A nanobody against a DUF2314 domain-containing protein from Bacillales

The surface covered by the nanobody was made of strands and their neighbouring loops, with aromatic and aliphatic side chains set among polar ones. It belonged to a DUF2314 domain-containing protein from Bacillales, and the sequence used may be just one domain of that protein. Every structure and outcome here was computed, and none of the binders was made or measured.

Target sequence: MYKLMNAVVQNKLHPNTFEIPTKSDIAKIKIDTYVKLCFEEVGKQSERMWVLVTFADGENFNGVLHNQPVGLRSVKHGDVVKFKHYNILSAPY

Starting nanobody: QVQLQESGGGLVQAGGSLRLSCAASGSLSSNFFLTWYRQAPGKQREWVATMFPGNELDYASSVEGRFTLSRDNAKNTVYLQMNSLKPEDTAVYYCNLYRGGRQYWGQGTQVTVSS

Co-folded model of the target and the binder:
Amino acid sequence: MYKLMNAVVQNKLHPNTFEIPTKSDIAKIKIDTYVKLCFEEVGKQSERMWVLVTFADGENFNGVLHNQPVGLRSVKHGDVVKFKHYNILSAPY
Amino acid sequence: QVQLQESGGGLVQAGGSLRLSCAASGSLSSNFFLTWYRQAPGKQREWVATMFPGNELDYASSVEGRFTLSRDNAKNTVYLQMNSLKPEDTAVYYCNLYRGGRQYWGQGTQVTVSS
Repeated sequence: MYKLMNAVVQNKLHPNTFEIPTKSDIAKIKIDTYVKLCFEEVGKQSERMWVLVTFADGENFNGVLHNQPVGLRSVKHGDVVKFKHYNILSAPY
Repeated sequence: QVQLQESGGGLVQAGGSLRLSCAASGSLSSNFFLTWYRQAPGKQREWVATMFPGNELDYASSVEGRFTLSRDNAKNTVYLQMNSLKPEDTAVYYCNLYRGGRQYWGQGTQVTVSS
């Protein structure tokens, strides 16, 4: 089973070296936006991968994984991913 | 604003090859996603392949090993080299560019593979 990193917690732990989107950046995320999330599995290296958003209301998001994982086994290209605003590492603008 | 133009489609016999081009009107830079989709009559649009930032490439299983993405930065163009074509590859092929928080679509190019 995978889980998603809480990027806000990581930013709080490492404020000078781990950057996250601003609240304004998050508010701009809509359907058909790509966002980067960090996928984690016990015993495996995490993978930062792109998700194409299919639902967004500013707090809750659904998307489709657009990368092929290299090592992770519990998620694959095309899987639906549910996530929160605090899971988002970046959004290319 | 970016305009996309697909080209390179046409009629080809099974087993043949075509190279599709997706040319952008402006510089692509390094932070873009370019995806090829295709749609055959009466079918849903199908993902074919994506070039991710940093030239990471992924392909649909139905085309892996036969189709290859590449790019020419001087021409701001991404290519889809299609080899070993089959009649089931017949479709209108569309390129989609995601850059700067926006998506751009081309008008499509027809590929017809005769048996």

Residues are numbered sequentially along each chain, not by an antibody scheme. On the target, Asp32, Thr33, Tyr34, Lys36, Trp50 and Leu52 lay in strands, while His66, Asn67, Gln68, His77, Pro92 and Tyr93 lay in loops. All edits were to the binder's three variable loops, CDR1, CDR2 and CDR3, and each trial was built on and compared with the running best. At first that was the starting nanobody, which could not be placed reliably on the target.

Trial 1 combined Phe33→Val/Tyr98→Phe and was predicted to be tolerated, with no clear gain or loss. The edits replaced a CDR1 ring with a small branched side chain and removed a hydroxyl from CDR3. Neither parent nor variant had a dependable binding arrangement, so the tie said little about either position. The starting nanobody remained the running best.

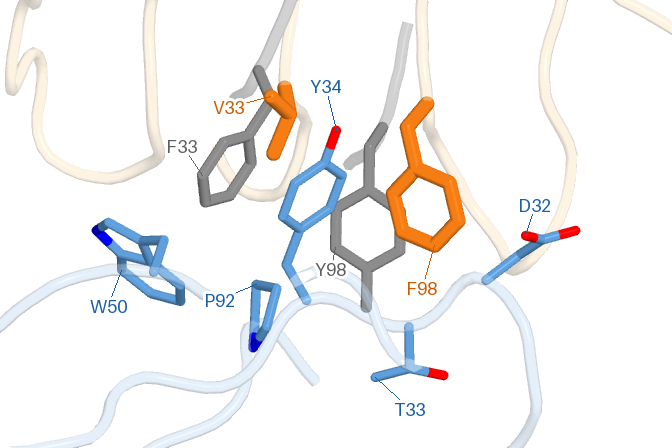
Phe33→Val/Tyr98→Phe near the target's Thr33, Tyr34, Trp50 and Pro92, with old side chains in gray, new ones in orange and target residues in blue. Here and below, any dashes link polar atoms that lie close in one sampled model; the text goes by what most predictions agree on, which may be fewer bonds.

In trial 2, Asp58→Tyr/Tyr98→Met weakened the modelled interaction. A large ring took the place of an acid in CDR2, and a flexible chain took the place of a ring in CDR3. With the binder's placement still uncertain, no contact could account for the decline, and both edits were dropped.

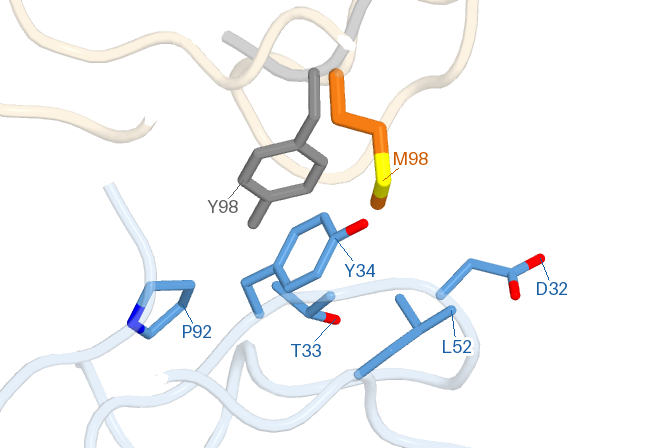
Tyr98→Met beside the target's Thr33, Tyr34, Leu52 and Pro92.

Trial 3, Asp58→Asn, was predicted to stabilize the complex greatly. The binder now settled into a definite position, with Asn58 resting against the target's Asn67 and Gln68 and hydrogen bonding to the Gln68 backbone. Asparagine is about the size of aspartate, but it is neutral and can donate hydrogen bonds. A plausible reading was that this loop suited a compact amide better than a charge, which is costly to take out of water. The variant became the running best.

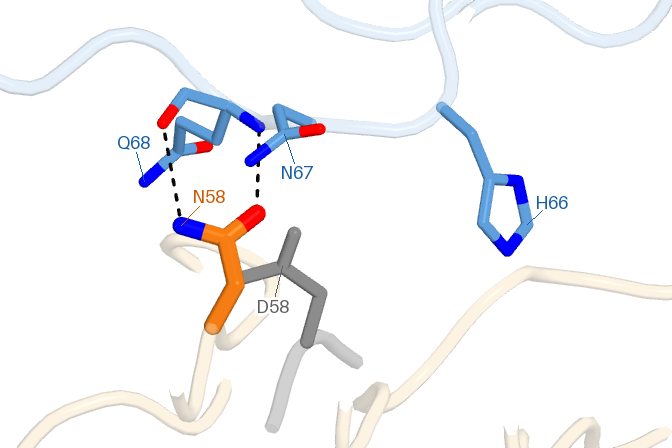
Asp58→Asn with the target's His66, Asn67 and Gln68.

Next door in CDR2, the Tyr59→Leu edit of trial 4 was predicted to be damaging. Tyr59 had hydrogen bonded to the target's Gln68 through its own backbone, whereas Leu59 kept no consistent contact. Leucine has the same backbone atoms, so the effect was probably indirect, with the tyrosine side chain helping to hold this stretch of the binder in place. Tyr59 was kept.

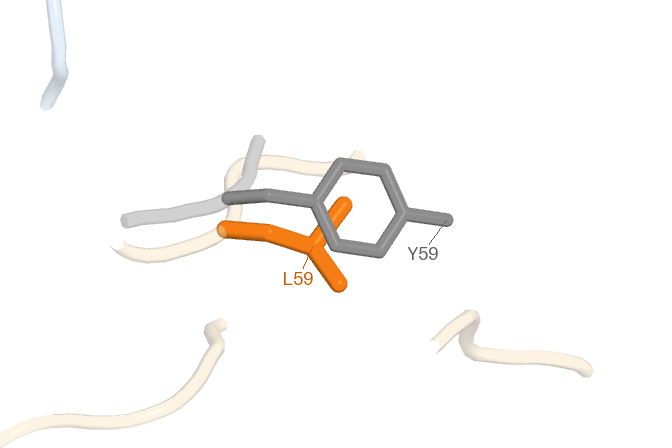
Tyr59→Leu, with no target residue near enough to be drawn.

Trial 5 made Tyr98→Phe alone, and the modelled interaction was essentially unchanged. Tyr98 had lain against the target's Tyr34 and Pro92, and Phe98 lay against Thr33 and Tyr34. The ring still reached Tyr34, which suggested that the hydroxyl contributed little in this design. The running best stayed as it was.

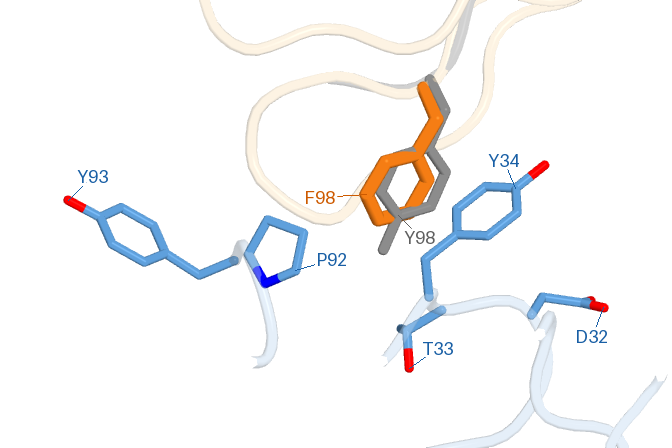
Tyr98→Phe near the target's Thr33, Tyr34 and Pro92.

With Phe33→Tyr in trial 6, the modelled interaction became much weaker. The binder's Phe33 had nestled against the target's Tyr34 and Trp50, and with tyrosine there the complex lost its defined arrangement. Since the only addition was a hydroxyl, the likely cause was a lack of room or of a polar partner at the tip of the ring. The edit was discarded.

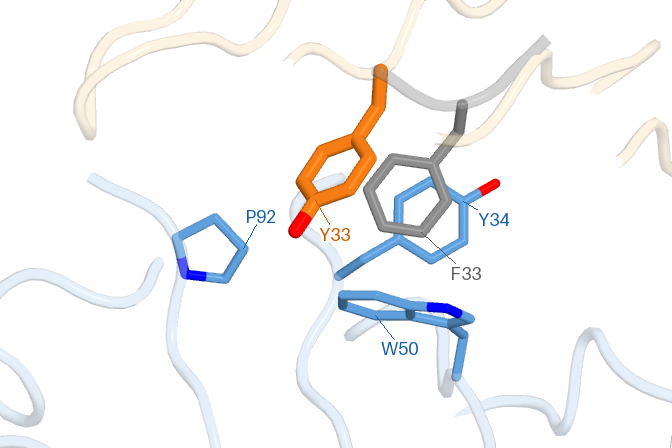
Phe33→Tyr with the target's Tyr34, Trp50 and Pro92.

Tyr98→Ile, in trial 7, was predicted to be tolerated. Where tyrosine had met the target's Tyr34 and Pro92, isoleucine met Tyr34 and Leu52. New hydrogen bonds also appeared, from the binder's Glu56 to the target's Asn67 and from the binder's Gln103 to the target's Asp32. A branched hydrophobic side chain could apparently stand in for the ring here, perhaps helped by those bonds, but it brought no net gain and was not carried forward.

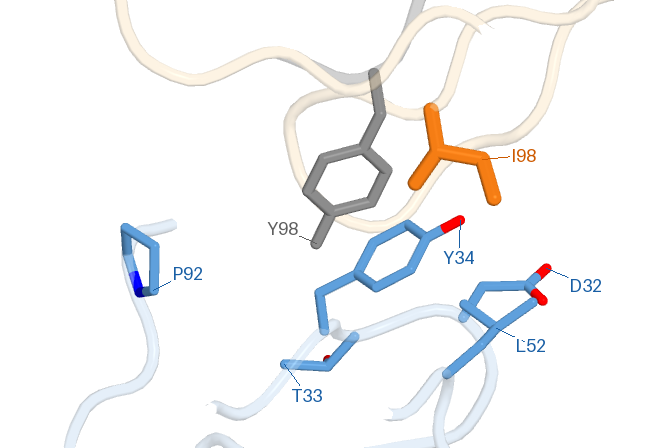
Tyr98→Ile near the target's Tyr34, Leu52 and Pro92.

Trial 8 paired Tyr59→Phe/Tyr98→Gln and was predicted to destabilize the complex severely. The parent had the backbone bond from Tyr59 to the target's Gln68 and the packing of Tyr98 on the target's Tyr34 and Pro92, while the variant could not be positioned with confidence. Glutamine may have been too polar for a spot where phenylalanine and isoleucine had served, but this trial could not separate the edits. Neither was retained.

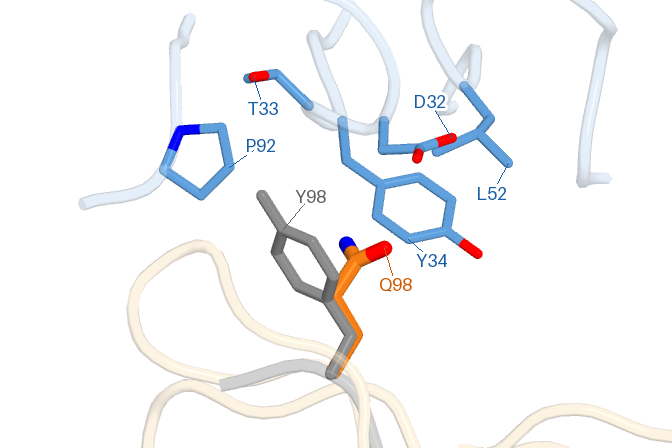
Tyr98→Gln, laid onto the earlier design's pose, near the target's Tyr34, Leu52 and Pro92.

For trial 9, Phe52→Gly/Gly100→Ser, the prediction was highly damaging. The binder's Phe52, in CDR2, had covered the target's Trp50, His66 and Asn67, whereas Gly100, in CDR3, had only brushed the target's Tyr93. No reliable complex survived. Removing a whole ring and loosening the backbone seemed the likelier cause, although serine could have contributed. The pair was dropped.

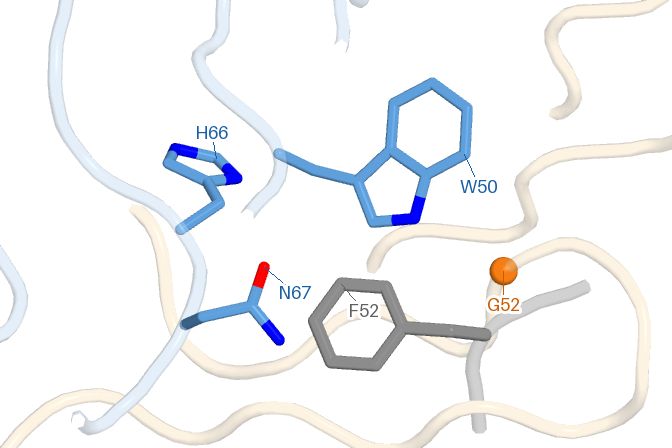
Phe52→Gly with the target's Trp50, His66 and Asn67.

Trial 10 brought Gly100→Arg/Gln103→His into CDR3, and the modelled interaction grew much stronger. Gln103 had only skimmed the target's Asp32 and Leu52. His103 packed against Asp32 and Tyr34 and hydrogen bonded to the Asp32 backbone, a fitting role for a flat ring with polar nitrogens. Arg100, like the glycine before it, made only glancing contact with the target's Tyr93. The contacts pointed toward histidine, but neither edit was tried alone, so the gain belonged to the pair. Both entered the running best.

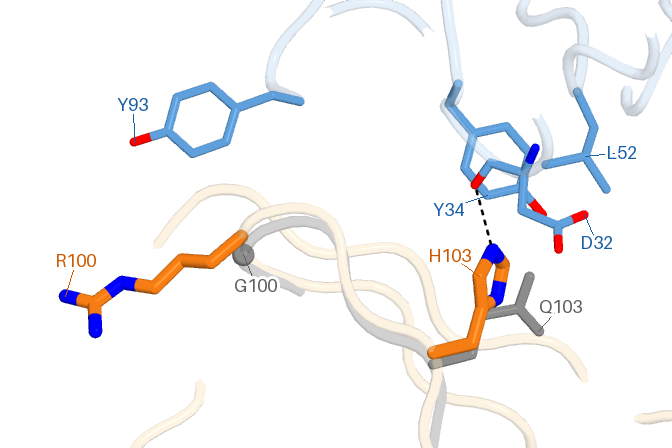
Gly100→Arg/Gln103→His with the target's Asp32, Tyr34, Leu52 and Tyr93.

In trial 11, Phe52→Leu/His103→Gln was predicted to destabilize the complex sharply. It removed the ring lying over the target's Trp50, His66 and Asn67 along with the histidine bonded to the target's Asp32, and the binder no longer had a settled position. Glutamine at 103 had been compatible with a defined complex earlier, which cast suspicion on leucine without isolating it. The running best was unchanged.

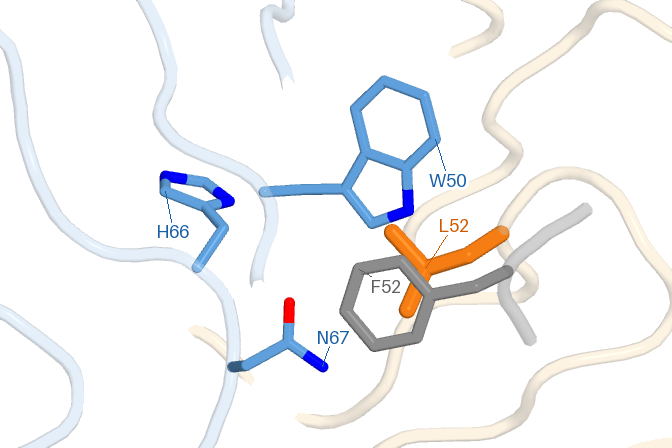
Phe52→Leu with the target's Trp50, His66 and Asn67.

Phe33→His/Phe52→Leu, in trial 12, also left the modelled interaction far weaker. The binder's Phe33 had been touching the target's Tyr34, Trp50 and Pro92, and its Phe52 shared Trp50 while reaching His66 and Asn67. With a smaller polar ring at one position and no ring at the other, the placement became uncertain. The phenylalanines probably formed a joint hydrophobic cover for Trp50, though the share of each edit was unknown. Both were rejected.

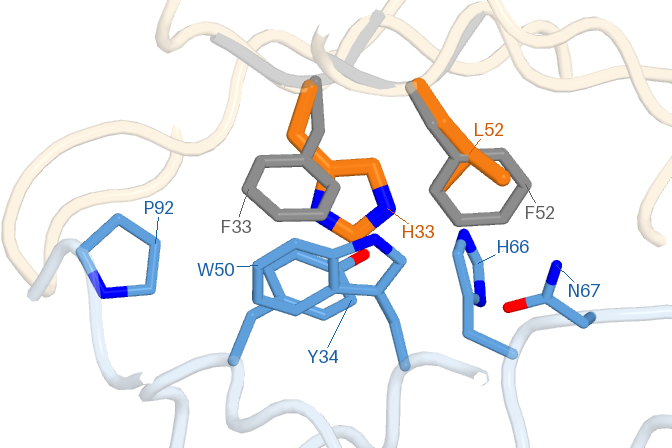
Phe33→His/Phe52→Leu, laid onto the earlier design's pose, with the target's Tyr34, Trp50, His66, Asn67 and Pro92.

Trial 13, Tyr59→Asp, was predicted to be damaging. In this design Tyr59 only grazed the target's Gln68, and aspartate did the same, so the contacts did not explain the loss. Together with the leucine result, it suggested a supporting role for the tyrosine within the binder, and Tyr59 stayed.

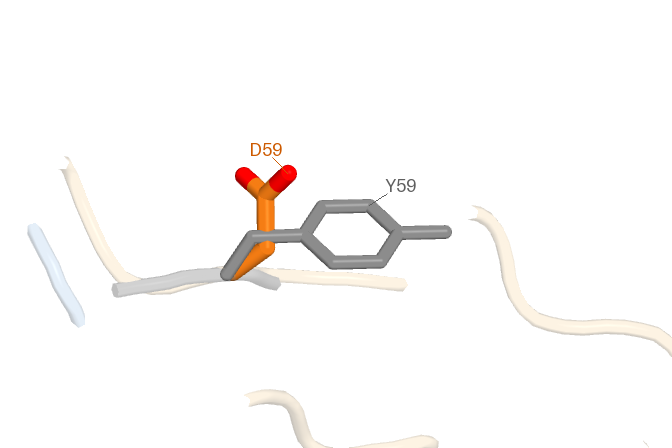
Tyr59→Asp, with no target residue close enough to appear.

Tyr98→Gln was made by itself in trial 14, and the modelled interaction weakened drastically. In the current running best, Tyr98 packed against the target's Thr33 and Tyr34 and hydrogen bonded to the Tyr34 backbone. The glutamine variant had no dependable placement. Its amide can form hydrogen bonds, but presumably could not replace the broad nonpolar face of the ring. It was not kept.

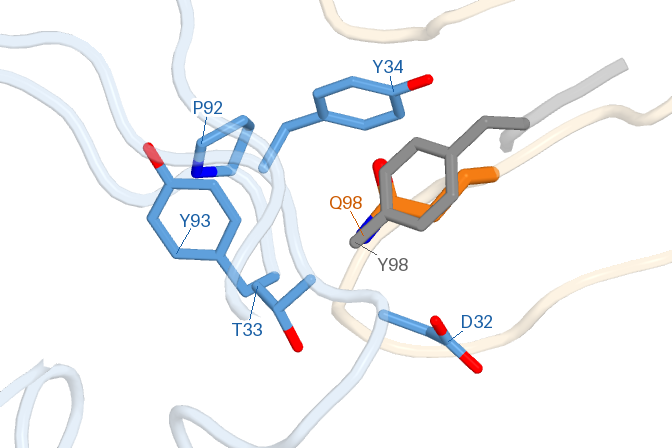
Tyr98→Gln near the target's Thr33, Tyr34 and Pro92.

Trial 15 tried Tyr98→Leu, which was predicted to be highly damaging. Leucine still touched the target's Tyr34 but gave up the Thr33 contact and the backbone hydrogen bond. Elsewhere, the binder's Glu56 gained a salt bridge to the target's Lys36, while the binder's Thr35 lost its hydrogen bond to the target's His66. The contrast with isoleucine in trial 7 could reflect side-chain shape, or the arrival of Arg100 and His103, after which Tyr98 had a hydrogen bond to lose. Tyrosine was retained.

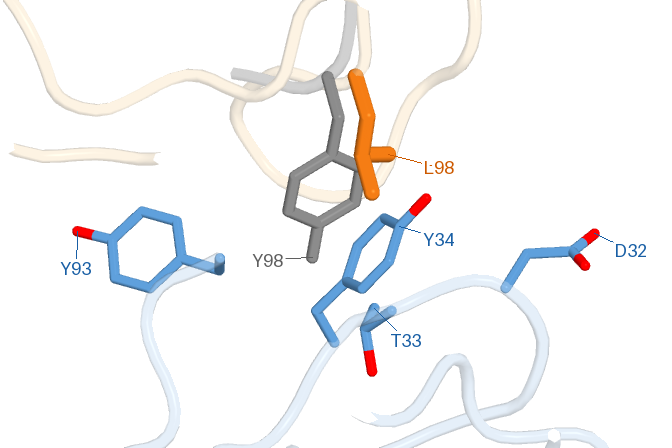
Tyr98→Leu beside the target's Asp32, Thr33, Tyr34 and Tyr93.

The Asn58→His edit of trial 16 was predicted to destabilize the complex markedly. Like asparagine, histidine lay against the target's Asn67 and Gln68 and bonded to the Gln68 backbone, and the binder's Arg100 even gained packing on the target's Tyr93. The contacts therefore offered no explanation, though the bulkier ring may have fitted the loop less comfortably. Asn58 remained.

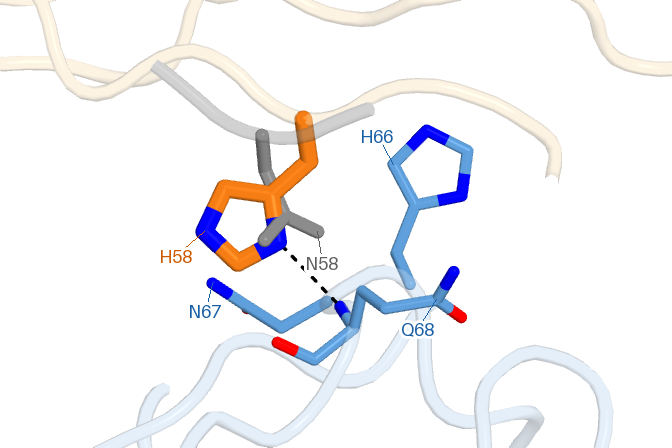
Asn58→His with the target's His66, Asn67 and Gln68.

In trial 17, Phe52→Ile made the modelled interaction much weaker. Packing on the target's Trp50, His66 and Asn67 gave way to a complex with no reliable arrangement. This single edit indicated that hydrophobicity alone was insufficient and that a flat ring probably mattered, in keeping with the earlier glycine and leucine pairs. It was discarded.

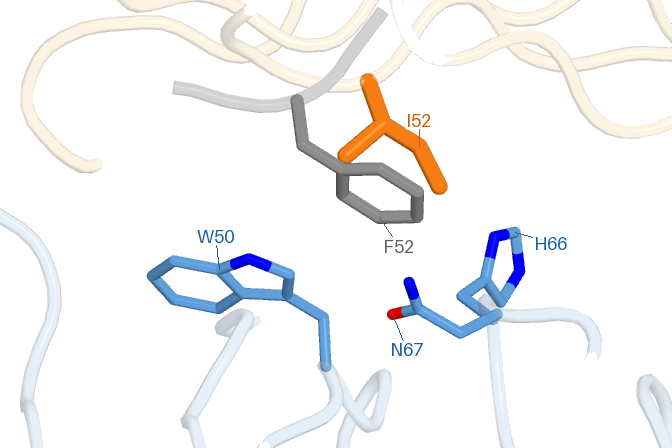
Phe52→Ile with the target's Trp50, His66 and Asn67.

Trial 18, Phe52→Tyr, was predicted to be damaging, though less so than isoleucine. The ring kept the target's Trp50 and Asn67 but traded packing on His66 for a hydrogen bond to its backbone. The binder's Thr35 and Thr50 both lost their hydrogen bonds to His66, with Thr35 now simply resting against it. Meanwhile the binder's Tyr37 gained a bond to His66, and its Arg100 packed on the target's Tyr93. The hydroxyl seemed to rearrange the polar network around His66 at a net cost, and phenylalanine stayed.

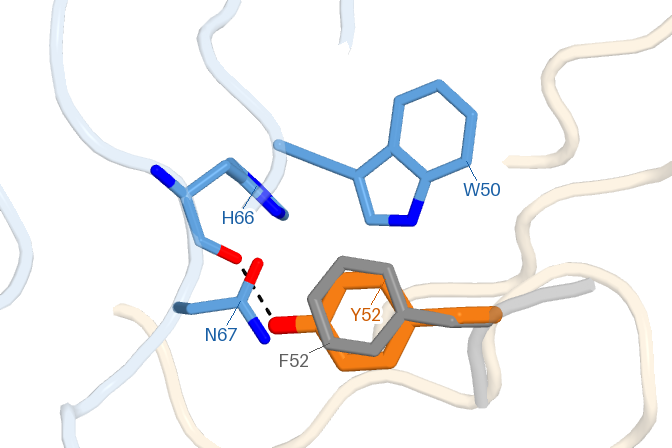
Phe52→Tyr with the target's Trp50, His66 and Asn67.

Pro53→Leu, in trial 19, was predicted to be advantageous. Proline at this CDR2 position had touched the target's Trp50, and leucine kept that contact while extending to Pro92. The binder's Asn31, in CDR1, also gained a hydrogen bond to the backbone of the target's Tyr93. The longer side chain probably covered more of the hydrophobic patch, and removing proline may have let the loop adjust. This variant became the running best.

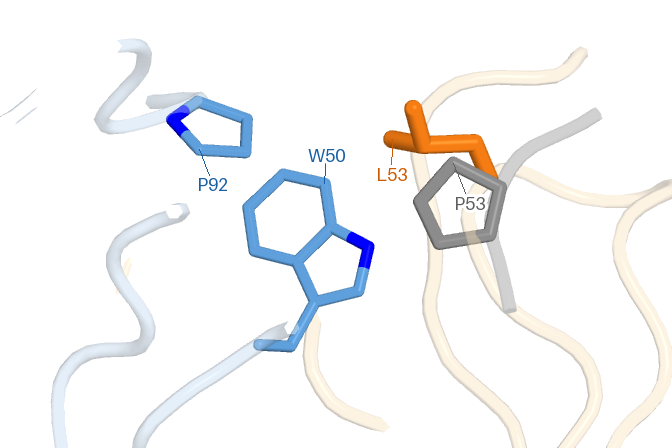
Pro53→Leu with the target's Trp50 and Pro92.

The best design overall carried Pro53→Leu/Asp58→Asn/Gly100→Arg/Gln103→His. Its interface was modelled with confidence, and its predicted interaction was far stronger than that of the starting nanobody.

Final nanobody: QVQLQESGGGLVQAGGSLRLSCAASGSLSSNFFLTWYRQAPGKQREWVATMFLGNELNYASSVEGRFTLSRDNAKNTVYLQMNSLKPEDTAVYYCNLYRRGRHYWGQGTQVTVSS

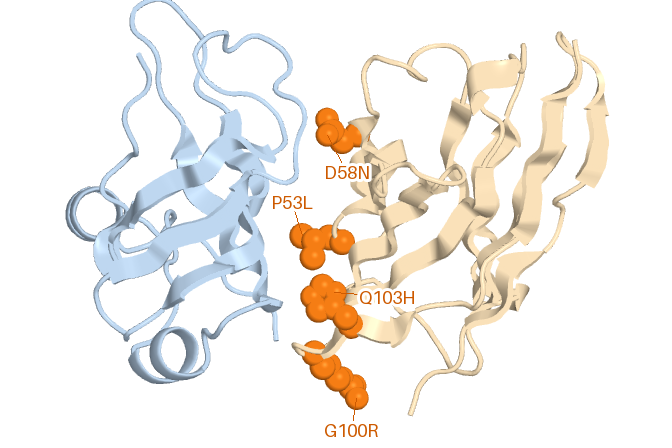
The whole final complex, with the target in pale blue, the binder in pale orange and the side chains that differ from the start as orange spheres.

For this target, the predictions favored a hydrophobic cover over its Tyr34, Trp50 and Pro92, supplied by the binder's Phe33, Phe52 and Leu53. Plain phenyl rings did best at 33 and 52. Adding a hydroxyl was unfavorable at either position, and every variant without a ring at 52 fared very poorly.

Along the target's His66 to Gln68 loop, the predictions favored a small neutral amide at binder position 58 over an acid or a histidine, and tyrosine at 59 over leucine or aspartate. The binder's Thr35 and Thr50 hydrogen bonded to His66, and both variants that disturbed these bonds were predicted to be weaker. Framework residues completed this side, though none was edited: Trp47 lay against the target's Gln68 and His77, and Glu64 and the backbone of Ser61 bonded to Gln68.

At the target's Asp32 to Tyr34 strand, the predictions favored the binder's Tyr98 and His103, rings that both packed and bonded to the target's backbone, with His103 supported only in combination with Arg100 near the target's Tyr93. Glutamine and leucine at 98 were edits to avoid, and phenylalanine and isoleucine were tolerated there only in an earlier design, without being tried again. Throughout, the models favored well-fitted packing edged with backbone hydrogen bonds, and a new salt bridge or hydrogen bond was no guarantee of a stronger predicted complex.